The starting design is a 94-residue helical minibinder that rests its second, third and fourth helices against a loop-rich face of PA1536, a UPF0167 protein from Pseudomonas aeruginosa. All structures and binding changes described here are computed predictions, not measurements.

Target sequence: MNPPLPHFRYHPEPLASGSIEASATTCQCCGKARGYVYTGSPYSRHELPPGSLCPWCIADGSAAARYEASFSDDYPLLDAGVAADIVTEVCERTPGYTSWQQERWLVCCEDACAFRGDAGREEIGQLGAEGLAQRFADFAWPAITWQRLVDAYTPGGNPAIYRFDCLHCGQAHYDLDFT

Starting design: MSRKEKIKAYATQGGKAKELANELYIETVKAAEAGDVEKAKEYLEDFILLLKLRMKYLKEEYGLSPKLIGSYMHMPLKWLEEAEKDLAELEAKQ

A model of the two together, with the target as the first chain:
Amino acid sequence: MNPPLPHFRYHPEPLASGSIEASATTCQCCGKARGYVYTGSPYSRHELPPGSLCPWCIADGSAAARYEASFSDDYPLLDAGVAADIVTEVCERTPGYTSWQQERWLVCCEDACAFRGDAGREEIGQLGAEGLAQRFADFAWPAITWQRLVDAYTPGGNPAIYRFDCLHCGQAHYDLDFT
Amino acid sequence: MSRKEKIKAYATQGGKAKELANELYIETVKAAEAGDVEKAKEYLEDFILLLKLRMKYLKEEYGLSPKLIGSYMHMPLKWLEEAEKDLAELEAKQ
Repeated sequence: MNPPLPHFRYHPEPLASGSIEASATTCQCCGKARGYVYTGSPYSRHELPPGSLCPWCIADGSAAARYEASFSDDYPLLDAGVAADIVTEVCERTPGYTSWQQERWLVCCEDACAFRGDAGREEIGQLGAEGLAQRFADFAWPAITWQRLVDAYTPGGNPAIYRFDCLHCGQAHYDLDFT
Repeated sequence: MSRKEKIKAYATQGGKAKELANELYIETVKAAEAGDVEKAKEYLEDFILLLKLRMKYLKEEYGLSPKLIGSYMHMPLKWLEEAEKDLAELEAKQ
């Protein structure tokens, strides 16, 4: 009988996000086939293809330690001044998420946010072109470009919008991604 | 498909470009650790080409500033810097 899936504070629904999936594949780290694998590849000088690691070896830090691996880029967290223990938990003990470009983990209230997956179509429609333009002002895109993005937006598609929730104030934060 | 053909084809495909970048980095590191300077240089040149094509695509297709491009490519650019250092050290020992 396999143990229950680990809880991940900063990635609480990894099955729903697709970062963890059911699989009979044997974990490269522990040598066990416990019914679930990580669908991505961590940053590592070792070969760790998609599906090669189980969530239990992520949660206990053994995969990161064994392979000098990081599941997410630590720079956004370090740049924001997040405590070292939090950076380690996100990067070494939390599954990453699938993205077109490199992921950028969001910060709020001096803590990493919890990744919630792709933003919903309805919530992006409610934000609208103006809401997106305001949140992503450094892109300097014209209003028509934002409107086209809103009109075409599909969770899991291109462009992608990822939702993060602050664990303290509950505010939603978004990152934009594209192929 | 040749490696150069893969690089050109995948440079406009974010997910595949990310996977190929990881592969090229790993192969560069492996060749350098094996002391194979010529093989390490070959993979490093291909890695540089992929990243240049990615940056060009992000600028041209999405109009991104250099600062935004750097933000989206932080890890592969860090990897390139590390690989260049490893190869330079290897060459200095020969």

Helix 2 runs from target S99 and Q101, which binder K18 hydrogen-bonds, to target R45 and E47. Binder L58, Y62, L64 and L68 gather around target F139 and F178, while helix 4 extends past target Q102 and R104 to D73 and Y43. Each mutant is made from the template, the best design so far, and compared with it.

## Mutant 1: G14T, I26T, P76S

Binder G14 hydrogen-bonds through its backbone to target T179, I26 rests on target R45 and E47, and P76 grazes target Q102. In this binder, the three mutations do not appreciably alter predicted binding.

T14 meets target W100 and T179 and hydrogen-bonds to Q101, while the smaller T26 loses its packing. The gain and loss may cancel, and the template stays.

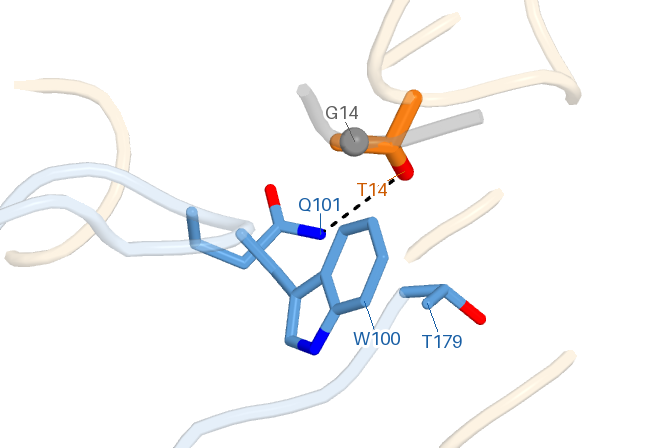
G14T beside target W100, Q101 and T179, with the old side chain gray, the new one orange and target residues blue. In every panel, a dashed line is a polar contact in that particular model; the text follows the consensus of the predictions, so the two can differ.

## Mutant 2: G14T, S71Q, Y72H, M73T

G14T now accompanies three mutations in helix 4. Binder Y72 lies against target Q101, R104, F139 and F178 and hydrogen-bonds to R104 and the Q102 and L176 backbones. Binder S71 also bonds to target R104, and M73 brushes target Q102. With these mutations in place, predicted binding falls sharply.

No reliable binding arrangement emerges, so contacts cannot explain the loss. The mutant is discarded.

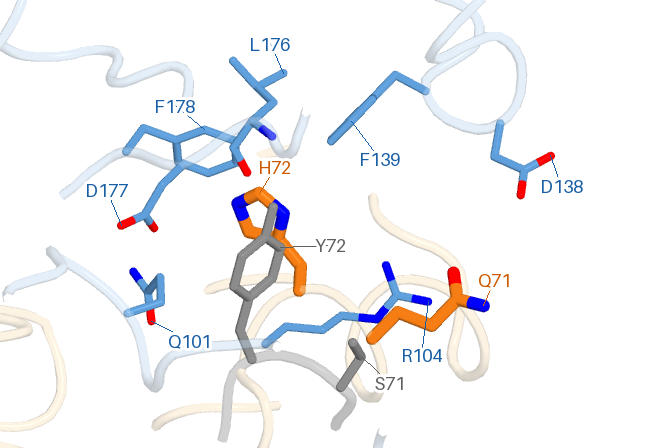
Y72H and S71Q, with target residues including R104, F139 and F178.

## Mutant 3: E19K, N22Q, I26F, V29I

Here helix 2 is examined. Binder E19 has no stable partner, N22 skims target S44, and I26 and V29 both lean on target R45. Modelled binding is enhanced, and this mutant becomes the template.

F26 spans target R45, H46 and E47, and I29 stays on target R45, while K19 and Q22 contribute little contact. The broad aromatic ring plausibly covers this loop better, although no mutation is isolated.

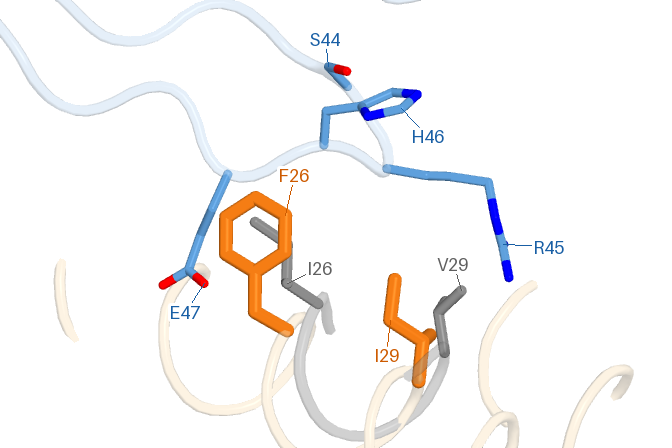
I26F and V29I beside target S44 to E47.

## Mutant 4: G15R, F26Q, Y62I, M75W

Binder G15 lightly touches target W100 and T179, and F26 covers the target's R45 loop. Y62 engages target W141, F178 and T179, and M75 lies on target Y43, D73 and Q102. Relative to the template, the set is predicted to be neutral for binding and is not kept.

The binder shifts. R15 settles on target T98 and W100, Q26 bonds to the target R45 backbone, I62 retains target F178, and W75 retains target Y43. New contacts may offset the loss of binder K18's original hydrogen bonds.

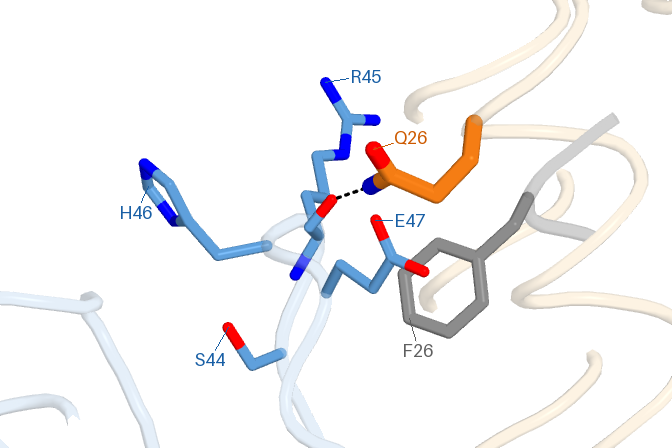
F26Q beside target S44 to E47.

## Mutant 5: K18N, Y57H, Y72D

Binder K18 bonds to target S99 and Q101, Y57 grazes target T179, and Y72 reaches target F139 and F178. With these mutations, the modelled association seems to deteriorate greatly, leaving the template unchanged.

N18 and H57 bond to the backbones of target W100 and T179, respectively. D72 forms a salt bridge with target R104 but loses both phenylalanines. The new polar contacts apparently cannot repay what is lost, which includes helix 2 packing on the target's R45 loop.

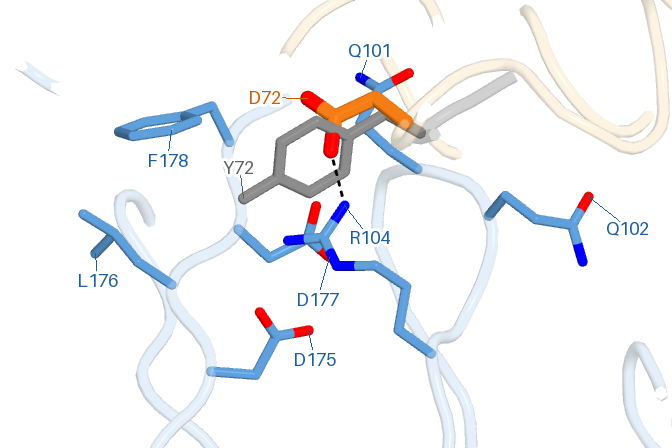
Y72D, with target residues including Q101, R104 and F178.

## Mutant 6: Y57N, Y72S, H74P

The same two tyrosines change alongside binder H74, which sits on target D73 and Y75 and hydrogen-bonds to the former. In this binder, the combination reduces predicted binding and is dropped.

N57 remains marginal, S72 keeps only target Q101 and Q102, and P74 meets target Y75, P76 and Q102 but loses D73. Both the missing aromatic ring and a proline within a helix could contribute.

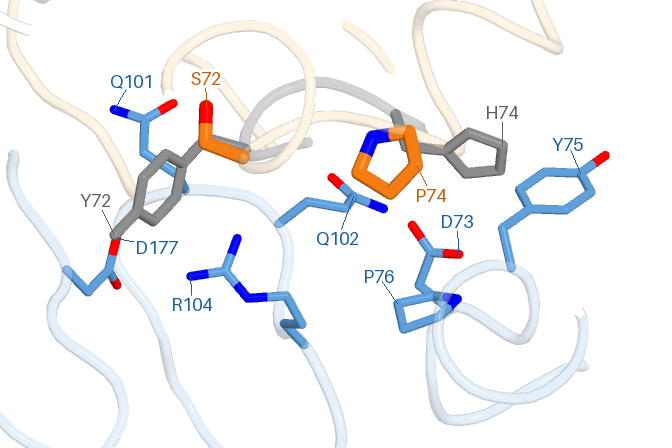
Y72S and H74P, with target residues including D73, Y75, Q101 and Q102.

## Mutant 7: Q13S, K18L, H74K, M75Y

Binder Q13 only brushes target T179, whereas K18, H74 and M75 hydrogen-bond to target S99, D73 and Q102, respectively. With the four mutations in place, computed binding falls steeply, and the template stands.

S13 has no lasting contact, and L18 lies against target Q101 and Q102 without lysine's hydrogen bonds. K74 and Y75 of the binder both engage target D79. The binder moves and its F26 leaves the target's R45 loop, suggesting that the new contacts come at the expense of the original fit.

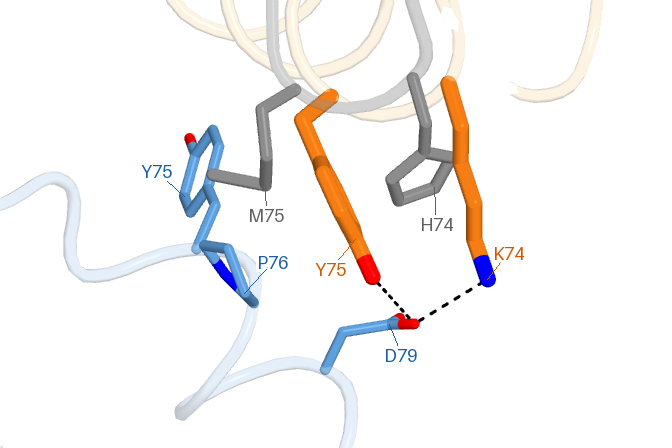
M75Y and H74K near target Y75, P76 and D79, with the old binder overlaid on the new pose.

## Mutant 8: I29Q, Y57S, Y72V

Here binder I29, which rests on target R45, changes together with the peripheral Y57 and the extensively engaged Y72. Predicted binding is diminished, and nothing is carried forward.

Q29 hydrogen-bonds to target R45, but V72 touches only target Q101, and binder L58 leaves target F178. Thinner coverage of the target's phenylalanines is a plausible cause.

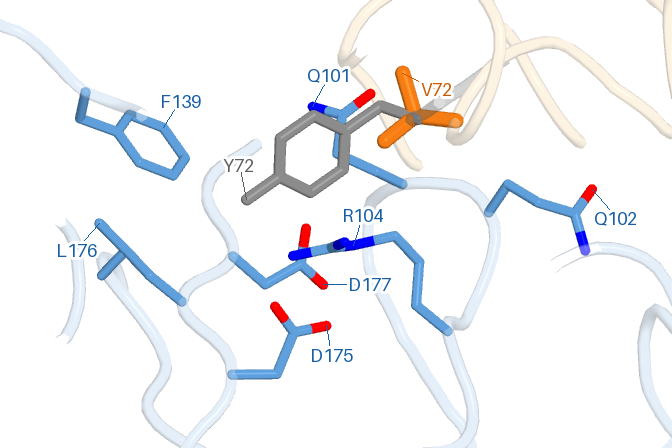
Y72V, with target residues including Q101, R104 and F139.

## Mutant 9: F47Y, W79R, A83M

Binder W79 lies against target Y43, while F47 and A83 have no stable target partner. Relative to the template, these mutations are predicted to benefit binding, and all three are adopted.

R79 hydrogen-bonds to the target S44 backbone, and binder E82 gains a salt bridge with target R45, although binder K30 loses one with target E47. Polar partners may suit this loop, but indirect effects of Y47 and M83, still off the interface, cannot be excluded.

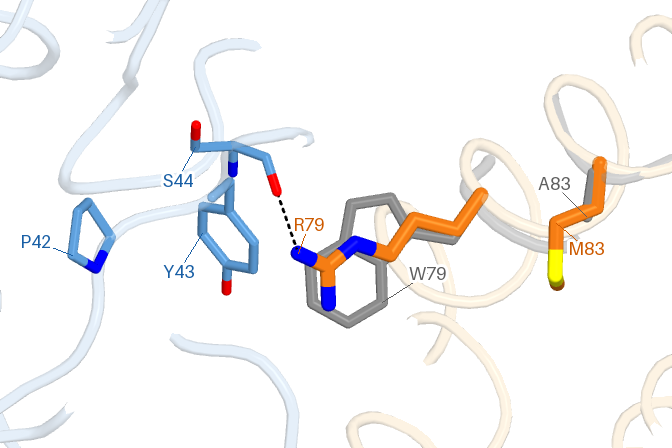
W79R and A83M, with target P42, Y43 and S44.

## Mutant 10: A9E, M55Q, P76R

Of the three original residues, only P76 reaches the target, lightly, at Q102. With these mutations, the modelled association seems to hold, and the template is retained.

E9 and Q55 make no steady contact. R76 bonds to the target Q101 backbone, while binder Y72 loses its backbone bond to target Q102, perhaps an even exchange.

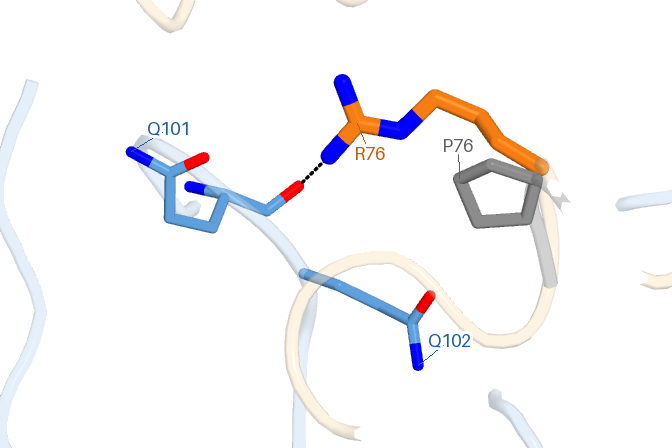
P76R beside target Q101 and Q102.

## Mutant 11: T12Q, Y25W, Y72Q

Binder T12 skims target T179, Y25 skims target S44 and R45, and Y72 still bridges target R104 and the phenylalanines. In this binder, the mutations greatly reduce predicted binding and are discarded.

Q12 remains peripheral and W25 settles onto target S44 and R45, but Q72 keeps only target Q101. Binder F26 also loses target R45, and Y62 its packing on target W141, so the damage may be spread across the interface.

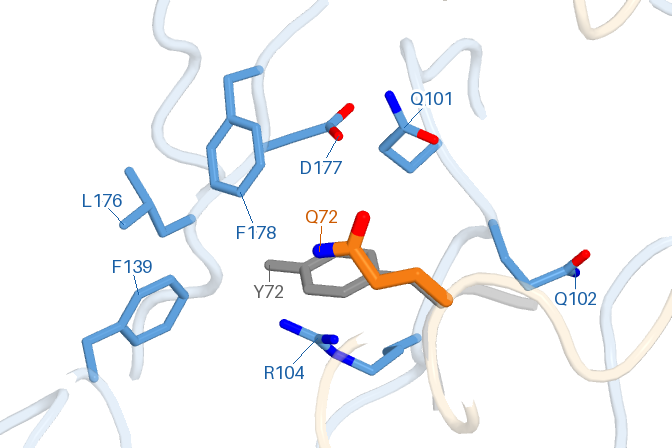
Y72Q, with target residues including Q101, R104, F139 and F178.

## Mutant 12: A17G, T28A, P76R

P76, at the edge of target Q102, again becomes arginine, now alongside mutations at A17 and T28, which lack stable target contacts. With these in place, predicted binding rises, giving a new template.

R76 hydrogen-bonds to target Q101. Binder K18, Y72 and H74 gain contacts with target Q101, L176 and Q102, respectively, though Y72 again loses its backbone bond. Since P76R also occurs in the neutral mutant 10, its companions probably matter, even though G17 and A28 remain off the interface.

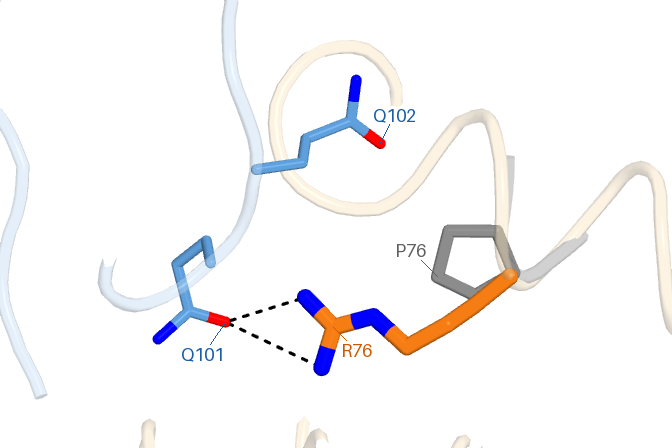
P76R with target Q101 and Q102.

## Mutant 13: F26N, Y62F, Y72R, M75F

Here four contact residues are examined: F26 on the target's R45 loop, Y62 and Y72 around target F178, and M75 on target Y43, D73 and Q102. Computed binding is severely diminished, and the template stays.

The mutant cannot be placed on the target with confidence. Disturbing several patches together may be responsible, but no single cause can be assigned.

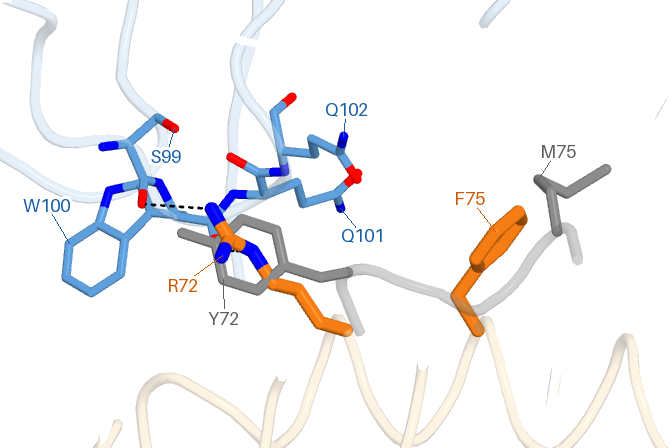
Y72R and M75F near target S99 to Q102, with the old binder overlaid on the new pose.

## Mutant 14: R54H, L68I, Y72Q

Binder R54 hydrogen-bonds to target Q101 and T179, L68 covers target D138 and F139, and Y72 occupies its site by target R104 and F178. Relative to the template, the set is expected to be neutral for binding and is not adopted.

H54 keeps target Q101, and I68 keeps both of leucine's partners. Unlike in mutant 11, Q72 reaches target F178 and bonds backbone to backbone with target Q102, which may explain why tyrosine is replaceable here.

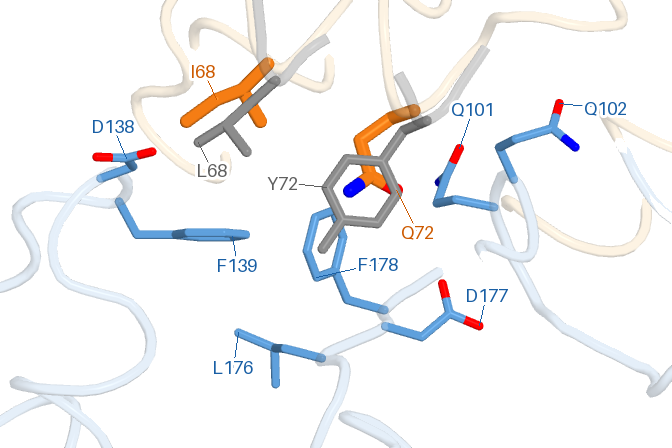
Y72Q and L68I, with target residues including Q102, D138, F139 and F178.

## What the predictions favor

The best design is mutant 12, predicted to bind far better than the start, with a confidently modelled interface. It carries A17G, E19K, N22Q, I26F, T28A, V29I, F47Y, P76R, W79R and A83M.

Final design: MSRKEKIKAYATQGGKGKKLAQELYFEAIKAAEAGDVEKAKEYLEDYILLLKLRMKYLKEEYGLSPKLIGSYMHMRLKRLEEMEKDLAELEAKQ

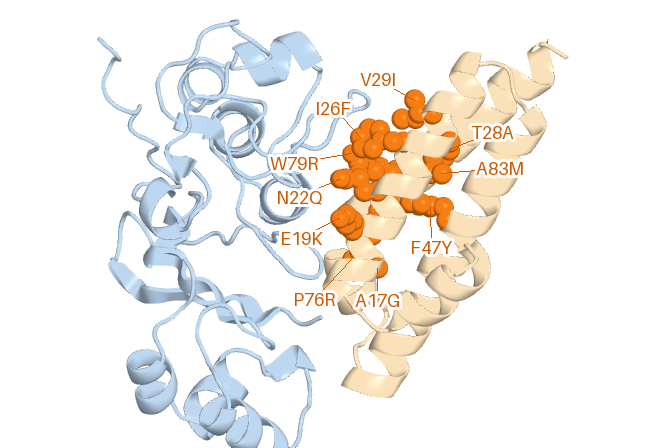
The final complex, with the target pale blue, the binder pale orange and side chains that differ from the start as orange spheres.

The predictions favor hydrophobic cover over target F139 and F178, supplied by binder L58, Y62, L64, L68 and Y72. Tyrosine suits position 72 by combining packing with hydrogen bonds to target R104 and L176. Long hydrogen-bond donors at binder 18, 54 and 76 serve the target's S99 to Q101 stretch, while binder H74 and M75 hold target D73 and Q102. The target's R45 loop is best served by aromatic and aliphatic packing from binder F26 and I29, a donor at 79, and the acidic E82 and D86.

Because mutations come in groups, these preferences remain inferences. The clearest thing to avoid is replacing binder Y72: every such mutant is predicted to bind less well, except one in which glutamine preserves contact with target F178. Combinations that remove binder K18 or H74 also fare poorly, even when they create new salt bridges.